Interviewer: What is the target, and where does the binder sit?

Designer: It is a YdcF family protein from a Rhodospirillales bacterium. A 78-residue minibinder is modelled against a mostly helical patch of hydrophobic side chains and arginines. Every structure and outcome here is a computer prediction, not a measurement.

Interviewer: The target sequence is: MSSACRARTEPGRRLRMGGETVPTWDAVVVLGAKPAGPGEASAAMRRRVAHAVGVMQARGIPCLIVSGGVTGDPPSEAVIMHDLAIRLGVAAEFIIVEDRSRNTFENAVFTAREMRGRGWRRLLLVTDAWHMPRARYVFRRLGIAADGAAVPRPADLSRRAWLLHYLADLWALARSAWLFRLGRHKPIVAAILHR

The starting binder is: MSTSERIRRLLIELFLIPFLASFSRSDEERERYRRRFDRVLRRLYAAIRRGASSREARLAVFIAQFFILDMNNLGDDR

Structure prediction before any mutation:
Amino acid sequence: MSSACRARTEPGRRLRMGGETVPTWDAVVVLGAKPAGPGEASAAMRRRVAHAVGVMQARGIPCLIVSGGVTGDPPSEAVIMHDLAIRLGVAAEFIIVEDRSRNTFENAVFTAREMRGRGWRRLLLVTDAWHMPRARYVFRRLGIAADGAAVPRPADLSRRAWLLHYLADLWALARSAWLFRLGRHKPIVAAILHR
Amino acid sequence: MSTSERIRRLLIELFLIPFLASFSRSDEERERYRRRFDRVLRRLYAAIRRGASSREARLAVFIAQFFILDMNNLGDDR
């Protein structure tokens, strides 16, 4: 993989806000969503990638990880999001494609592999706001320092429907936490590595 | 069995299927749970149409929507 993305070690790359040093991030990672069809970006993909690119620009973060595998027919979610990011002006050498993951747990595992090779320590995670609590939980449980930059409720989703998404995602979070407490994650990690 | 009791039992199934599916080890096993979930959902809507009061129908549909999202989160938890 040819990439201009490298370890963030230079002091002059920190953001300053009112004379204070703020946390710096090595990359933005954007989590995938279902495509609208083969090779066709969904509304969720478009808003997540647009938000991620905007955050990269606003905060001076040099690299983008697009994360999501094939969930039906090729191409992968990550490839579709890569092409979206290109059209939004991110140069290809600053985009890392992670296209093996099929769920949030795998997003975190494969993202950690990308970080390890670069000595990266902190990411800014982009996903919809209703998913952010579970996504951050999973990343934290795998030892990844990730802050959230949530995509707000889209205009075409009612507050009631959004609340249902949020509550169902919290339920899924509770289930994931239960599985971790029982030690059931070890077979899941092994199964993922066999893919 | 009364309509209300049938609705309650079907809602319990809609709760249990995503929970059981969360332990599946293969995409094929998860798909079998998805098909079962869809069958139970159809039976629930049929039971509602046969005799649920307006209040009972609204509550059952709201609860069903929650578990529809829960089932979807198993396959797409991003």

We call the best binder so far the parent sequence. How does D70->Q + D77->N + R78->W stack up against it?

Designer: Far behind in predicted binding. Binder D70, D77 and R78 form salt bridges with target R175, R134 and E77 respectively. Removing these charges may cost that attraction, but the variant has no reliable pose to check.

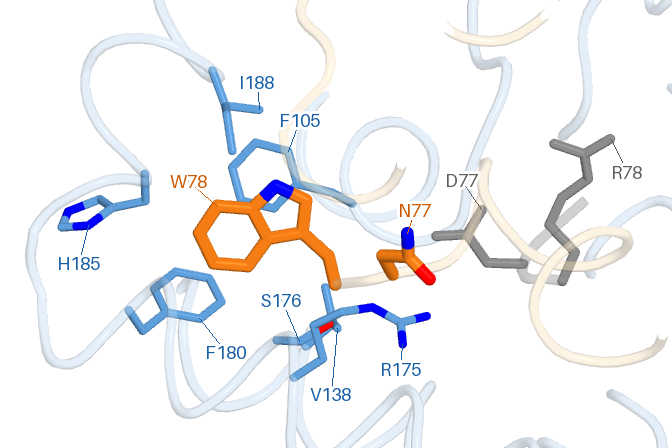
R78->W and D77->N overlaid on the parent pose near target F105, R175 and H185, with old side chains gray, new ones orange and target residues blue. Dashes in these pictures mark polar contacts in a single prediction; a bond that most other predictions lack is treated as absent in the text.

Interviewer: What does F66->W + D76->W do to the bound state?

Designer: It is predicted to be greatly destabilised. Binder F66 nestles among target L164, L167, A168 and W171, while D76 meets target K34. Bulky tryptophans may not fit, though their placement is uncertain.

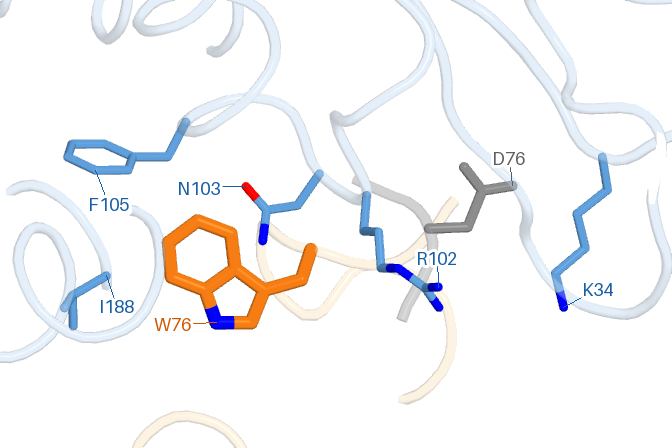
D76->W overlaid on the parent pose near target K34, R102 and N103.

Interviewer: Summarise the consequence of Q65->E + D77->G + R78->D.

Designer: Enhanced predicted binding, so this becomes the parent sequence. Binder Q65 only grazes target L164, whereas E65 rests against it and pairs with target R160. That charge match may outweigh the tail's lost salt bridges, but no substitution is isolated.

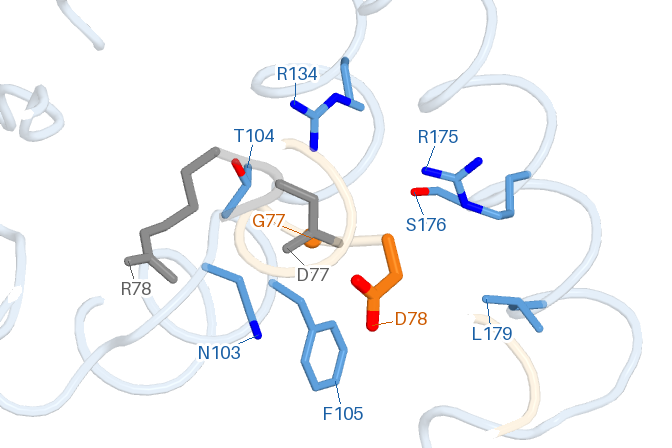
R78->D and D77->G near target N103, T104 and R134, with the old binder overlaid on the new pose.

Interviewer: Does F23->W + D27->S + D70->Q give better affinity?

Designer: No, far poorer computed affinity. In the parent sequence, F23 touches target W178, while D27 and D70 pair with target R102 and R175. Neutralising both acids could matter, but no dependable pose emerges.

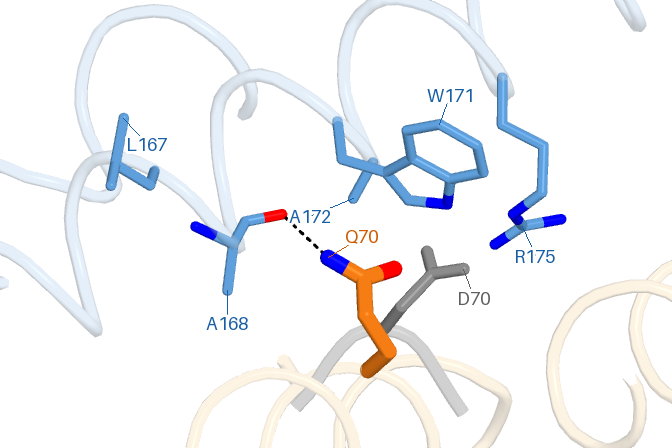
D70->Q beside target A168, W171 and R175.

Interviewer: Where does F23->V + F66->L + L69->M stand against the parent sequence?

Designer: Far behind, as modelled. The binder shifts, and position 23 trades target W178 for L179. L66 keeps target L167 but loses A168 and W171, and M69 also loses target A168. Leucine probably covers this hydrophobic surface less fully than a ring.

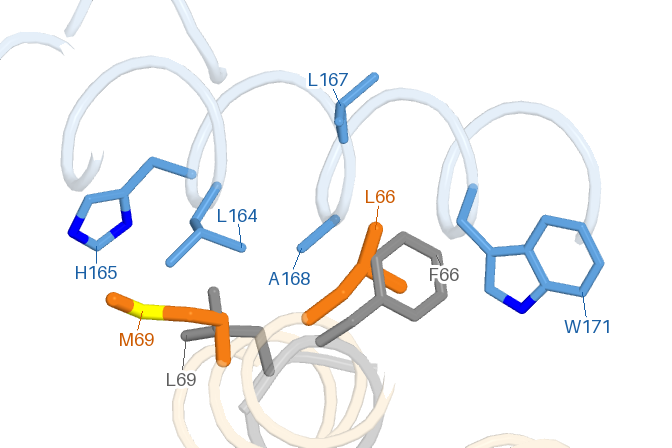
F66->L and L69->M among target L164, L167, A168 and W171.

Interviewer: How does S24->P + F66->V + N73->A affect the complex?

Designer: The modelled complex is destabilised. V66 reaches only target A168, A73 cannot make asparagine's hydrogen bond to that residue's backbone, and P24 loses a faint contact with target R184. New contacts between the binder's first helix and target R175 apparently fail to compensate.

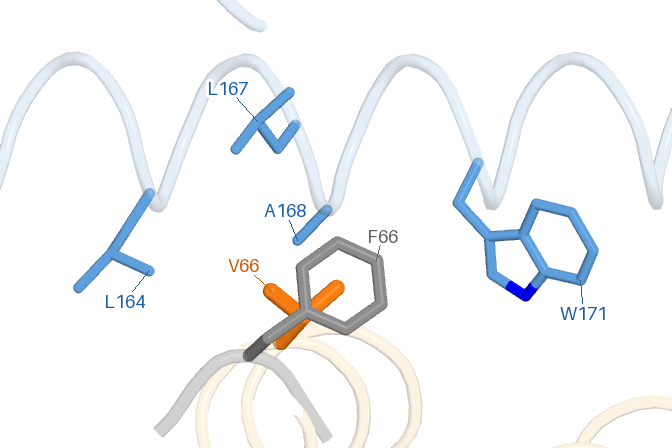
F66->V facing target L167, A168 and W171.

Interviewer: What follows for binding from L74->V + G75->V?

Designer: Predicted binding is essentially unaltered, and the parent sequence stays. The pose shifts, V74 draws back from target R175, and V75 loses glycine's light touch on target R102 and N103. Those contacts seem to contribute little here.

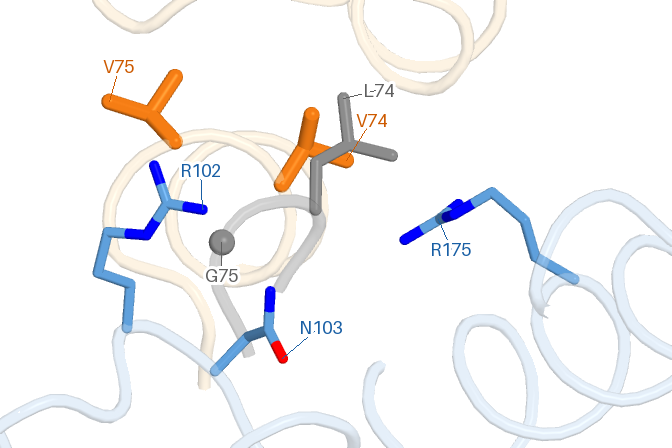
L74->V and G75->V near target R102, N103 and R175.

Interviewer: Is affinity better with F15->W + F23->H + D27->R?

Designer: No, it is expected to be much poorer. W15 only skims target W171, where phenylalanine sits snugly, although H23 retains target W178. R27 turns a salt bridge with target R102 into a meeting of positive charges, which plausibly repel.

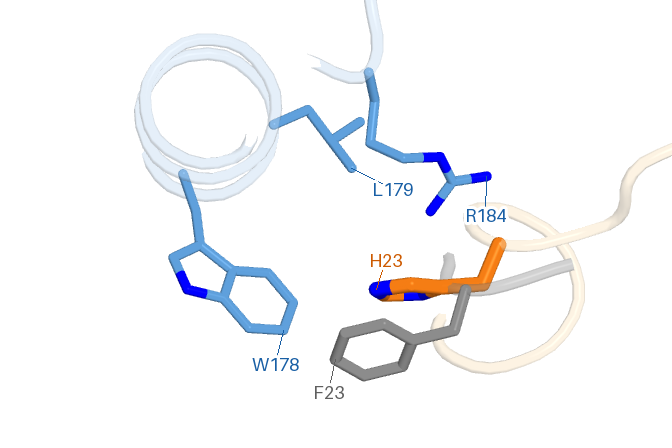
F23->H near target W178, L179 and R184.

Interviewer: How does E65->M + L74->I + D76->Q compare?

Designer: It falls behind in predicted binding. Uncharged M65 gives up the salt bridge to target R160 and most contact with L164. I74 loosens against target R175, and Q76, like the aspartate, makes only glancing contacts. The missing bridge is one likely contributor.

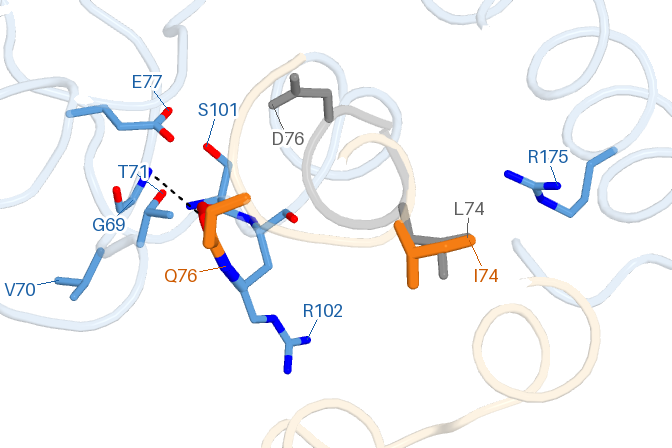
D76->Q and L74->I near target E77, R102 and R175, with the old binder overlaid on the new pose.

Interviewer: How would you characterise the bound state with F23->Y + N73->R + D78->L?

Designer: Destabilised, in the prediction. Yet Y23 hydrogen-bonds to target W178, R73 pairs with target D169, and L78 finds target F105 and L179. The cost may arise because R73 loses the backbone bond to target A168 and approaches positive target R134, but the contacts leave this unsettled.

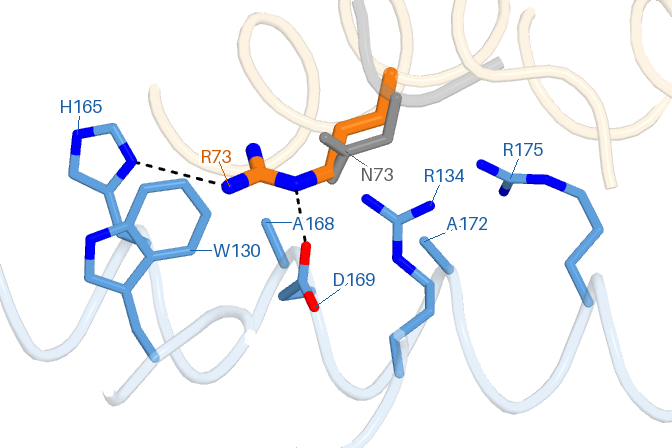
N73->R among target W130, R134, H165 and D169.

Interviewer: Sum up the effect of S22->T + V61->S + D70->V.

Designer: Computed binding is enhanced, and all three carry forward. V70 exchanges aspartate's hydrogen bond to target W171 and salt bridge to R175 for nonpolar contact with target A168 and W171. In a shifted pose, T22 hydrogen-bonds to both former partners, perhaps taking over the polar role. Binder A21 and S24 also bond to target R175, D27 loses target R102, and S61 stays off the interface.

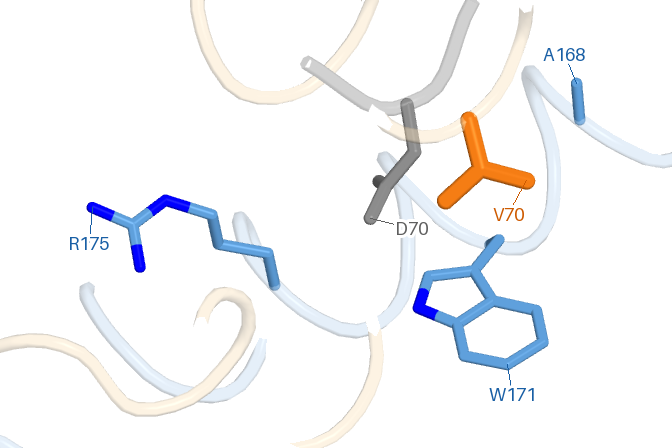
D70->V beside target A168, W171 and R175.

Interviewer: Does T3->L + P18->V improve affinity?

Designer: No, predicted affinity is about equal, so the parent sequence stands. V18 presses on target W171, which proline only brushes, but binder A21 and S24 lose their bonds to target R175. These effects may cancel. Position 3 has no lasting contact either way.

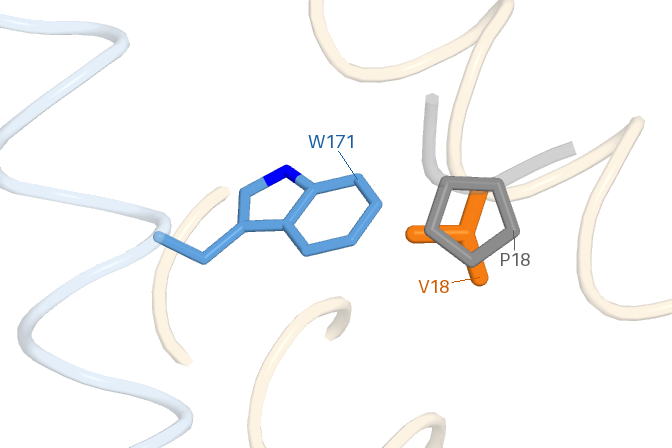
P18->V next to target W171.

Interviewer: How does P18->V + D76->R stack up?

Designer: Ahead in predicted binding, making it the parent sequence. V18 brings the same trade as before, while R76 replaces faint contacts with a salt bridge to target E77. Binder F62 and L69 also gain target L167 and A168 respectively. The previous design points toward the arginine as the helpful change, though position 3 differs too.

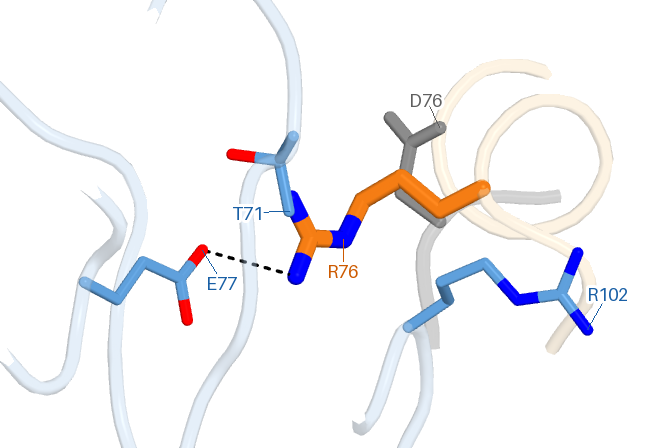
D76->R near target T71, E77 and R102.

Interviewer: What happens to the bound state with V18->T + E65->P + F66->E?

Designer: It is strongly destabilised in the model. The binder sits differently, with T18 on target L167 and E66 over by target P133, Y166 and L170. P65 loses the bridge to target R160. Proline can disrupt a helix, and a charge probably suits phenylalanine's hydrophobic seat poorly.

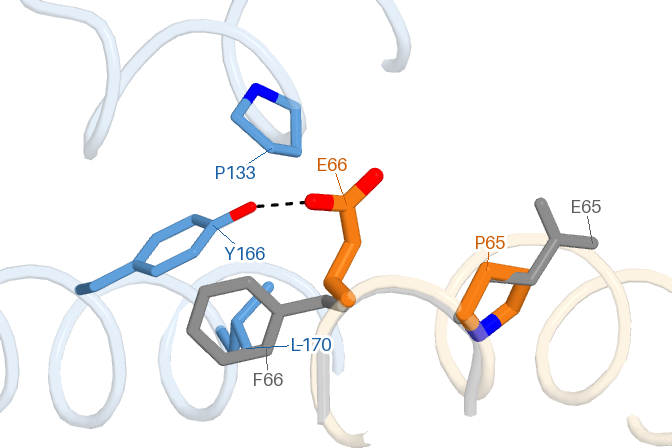
F66->E and E65->P with target P133, Y166 and L170, the old binder overlaid on the new pose.

Interviewer: What is the binding consequence of V70->A + L74->I?

Designer: Sharply reduced predicted binding. A70 scarcely reaches target A168 and W171, which valine covers, and binder F62 and L69 lose some packing. I74 adds contact with target W171, but seemingly cannot make up for the smaller side chain at 70.

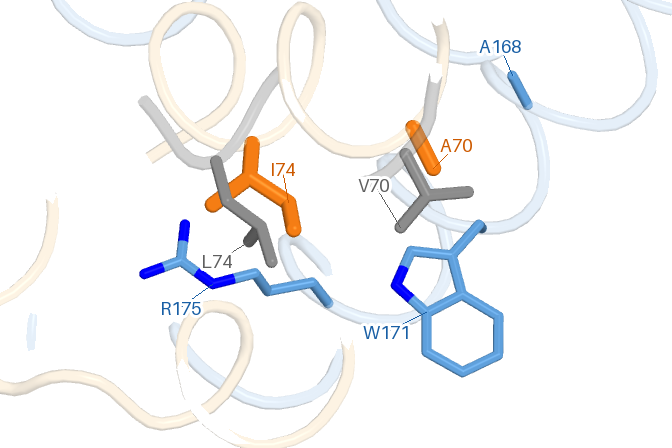
V70->A and L74->I beside target A168, W171 and R175.

Interviewer: Does E65->A + L69->I bind more tightly than the parent sequence?

Designer: No, modelled affinity is poorer. I69 keeps leucine's partners, but A65 loses the salt bridge to target R160 and hardly meets L164. This echoes the methionine design and suggests that glutamate matters here.

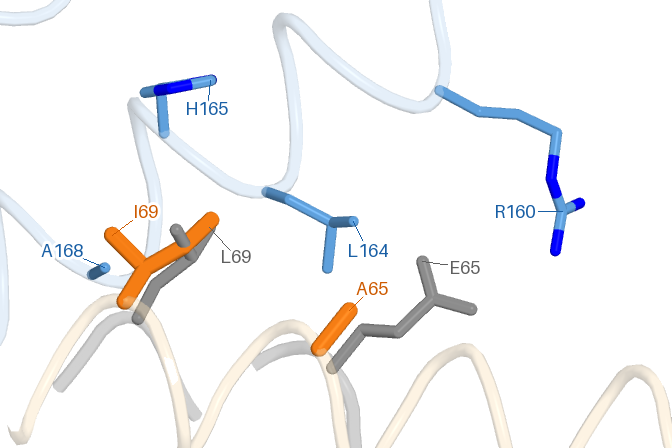
L69->I and E65->A near target R160, L164, H165 and A168.

Interviewer: Where does F23->L + I68->A + G75->V land?

Designer: Ahead on computed binding, and it becomes the parent sequence. The contacts do not explain why. L23 leaves target W178, and none of the new side chains engages the target steadily. A backbone hydrogen bond to target N103 passes from binder G77 to R76.

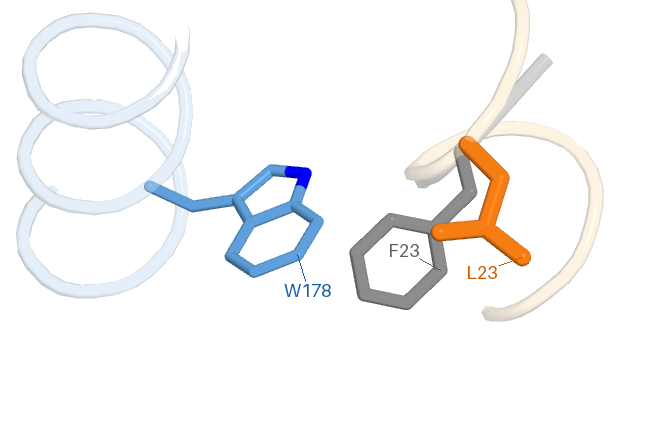
F23->L near target W178.

Interviewer: How does the complex respond to F62->L + L69->V + N73->R?

Designer: It is predicted to be much less stable. Binder F62 spans target R160, L163, L164 and L167, whereas L62 only grazes that patch, and V69 loses target L164 and H165. R73 again pairs with target D169 while nearing R134. Thinner packing and repulsion may both contribute.

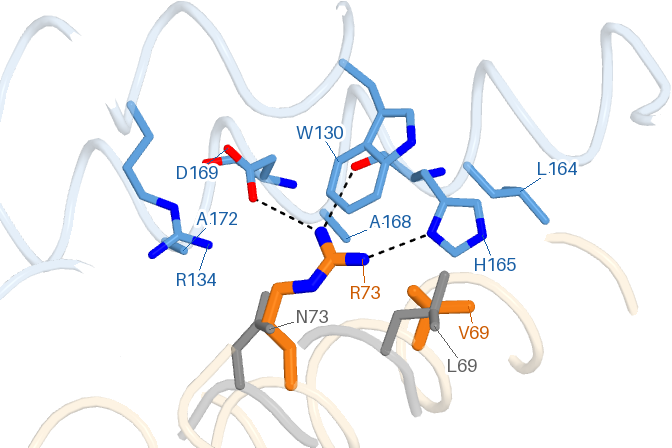
N73->R and L69->V among target R134, L164, H165 and D169.

Interviewer: Which design is best overall?

Designer: The one that adds F23->L + I68->A + G75->V, with far better predicted binding than the start. It also inherits P18->V + S22->T + V61->S + Q65->E + D70->V + D76->R + D77->G + R78->D.

Its sequence is: MSTSERIRRLLIELFLIVFLATLSRSDEERERYRRRFDRVLRRLYAAIRRGASSREARLASFIAEFFALVMNNLVRGD

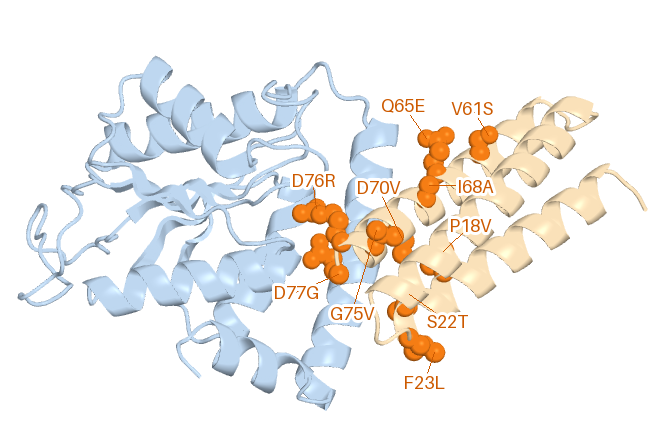
The final complex, with the target pale blue, the binder pale orange and side chains differing from the start as orange spheres.

Interviewer: What does this target want from a binder?

Designer: The predictions favor a hydrophobic helix face, with aromatic F62 and F66 and aliphatic L69 and V70, covering the target from L163 to W171. Binder F15 and V18 add nonpolar contact with target W171, and T22 hydrogen-bonds to it and to target R175. Around that core they favor complementary charges: E65 for target R160, R76 for target E77, and D78 for target R134.

They disfavor designs that shrink the core side chains, put tryptophan or a charge at binder position 66, remove the glutamate at 65, or place arginine at 27 or 73, beside the target's own arginines. Since the substitutions come in groups, each preference at a single position remains an inference.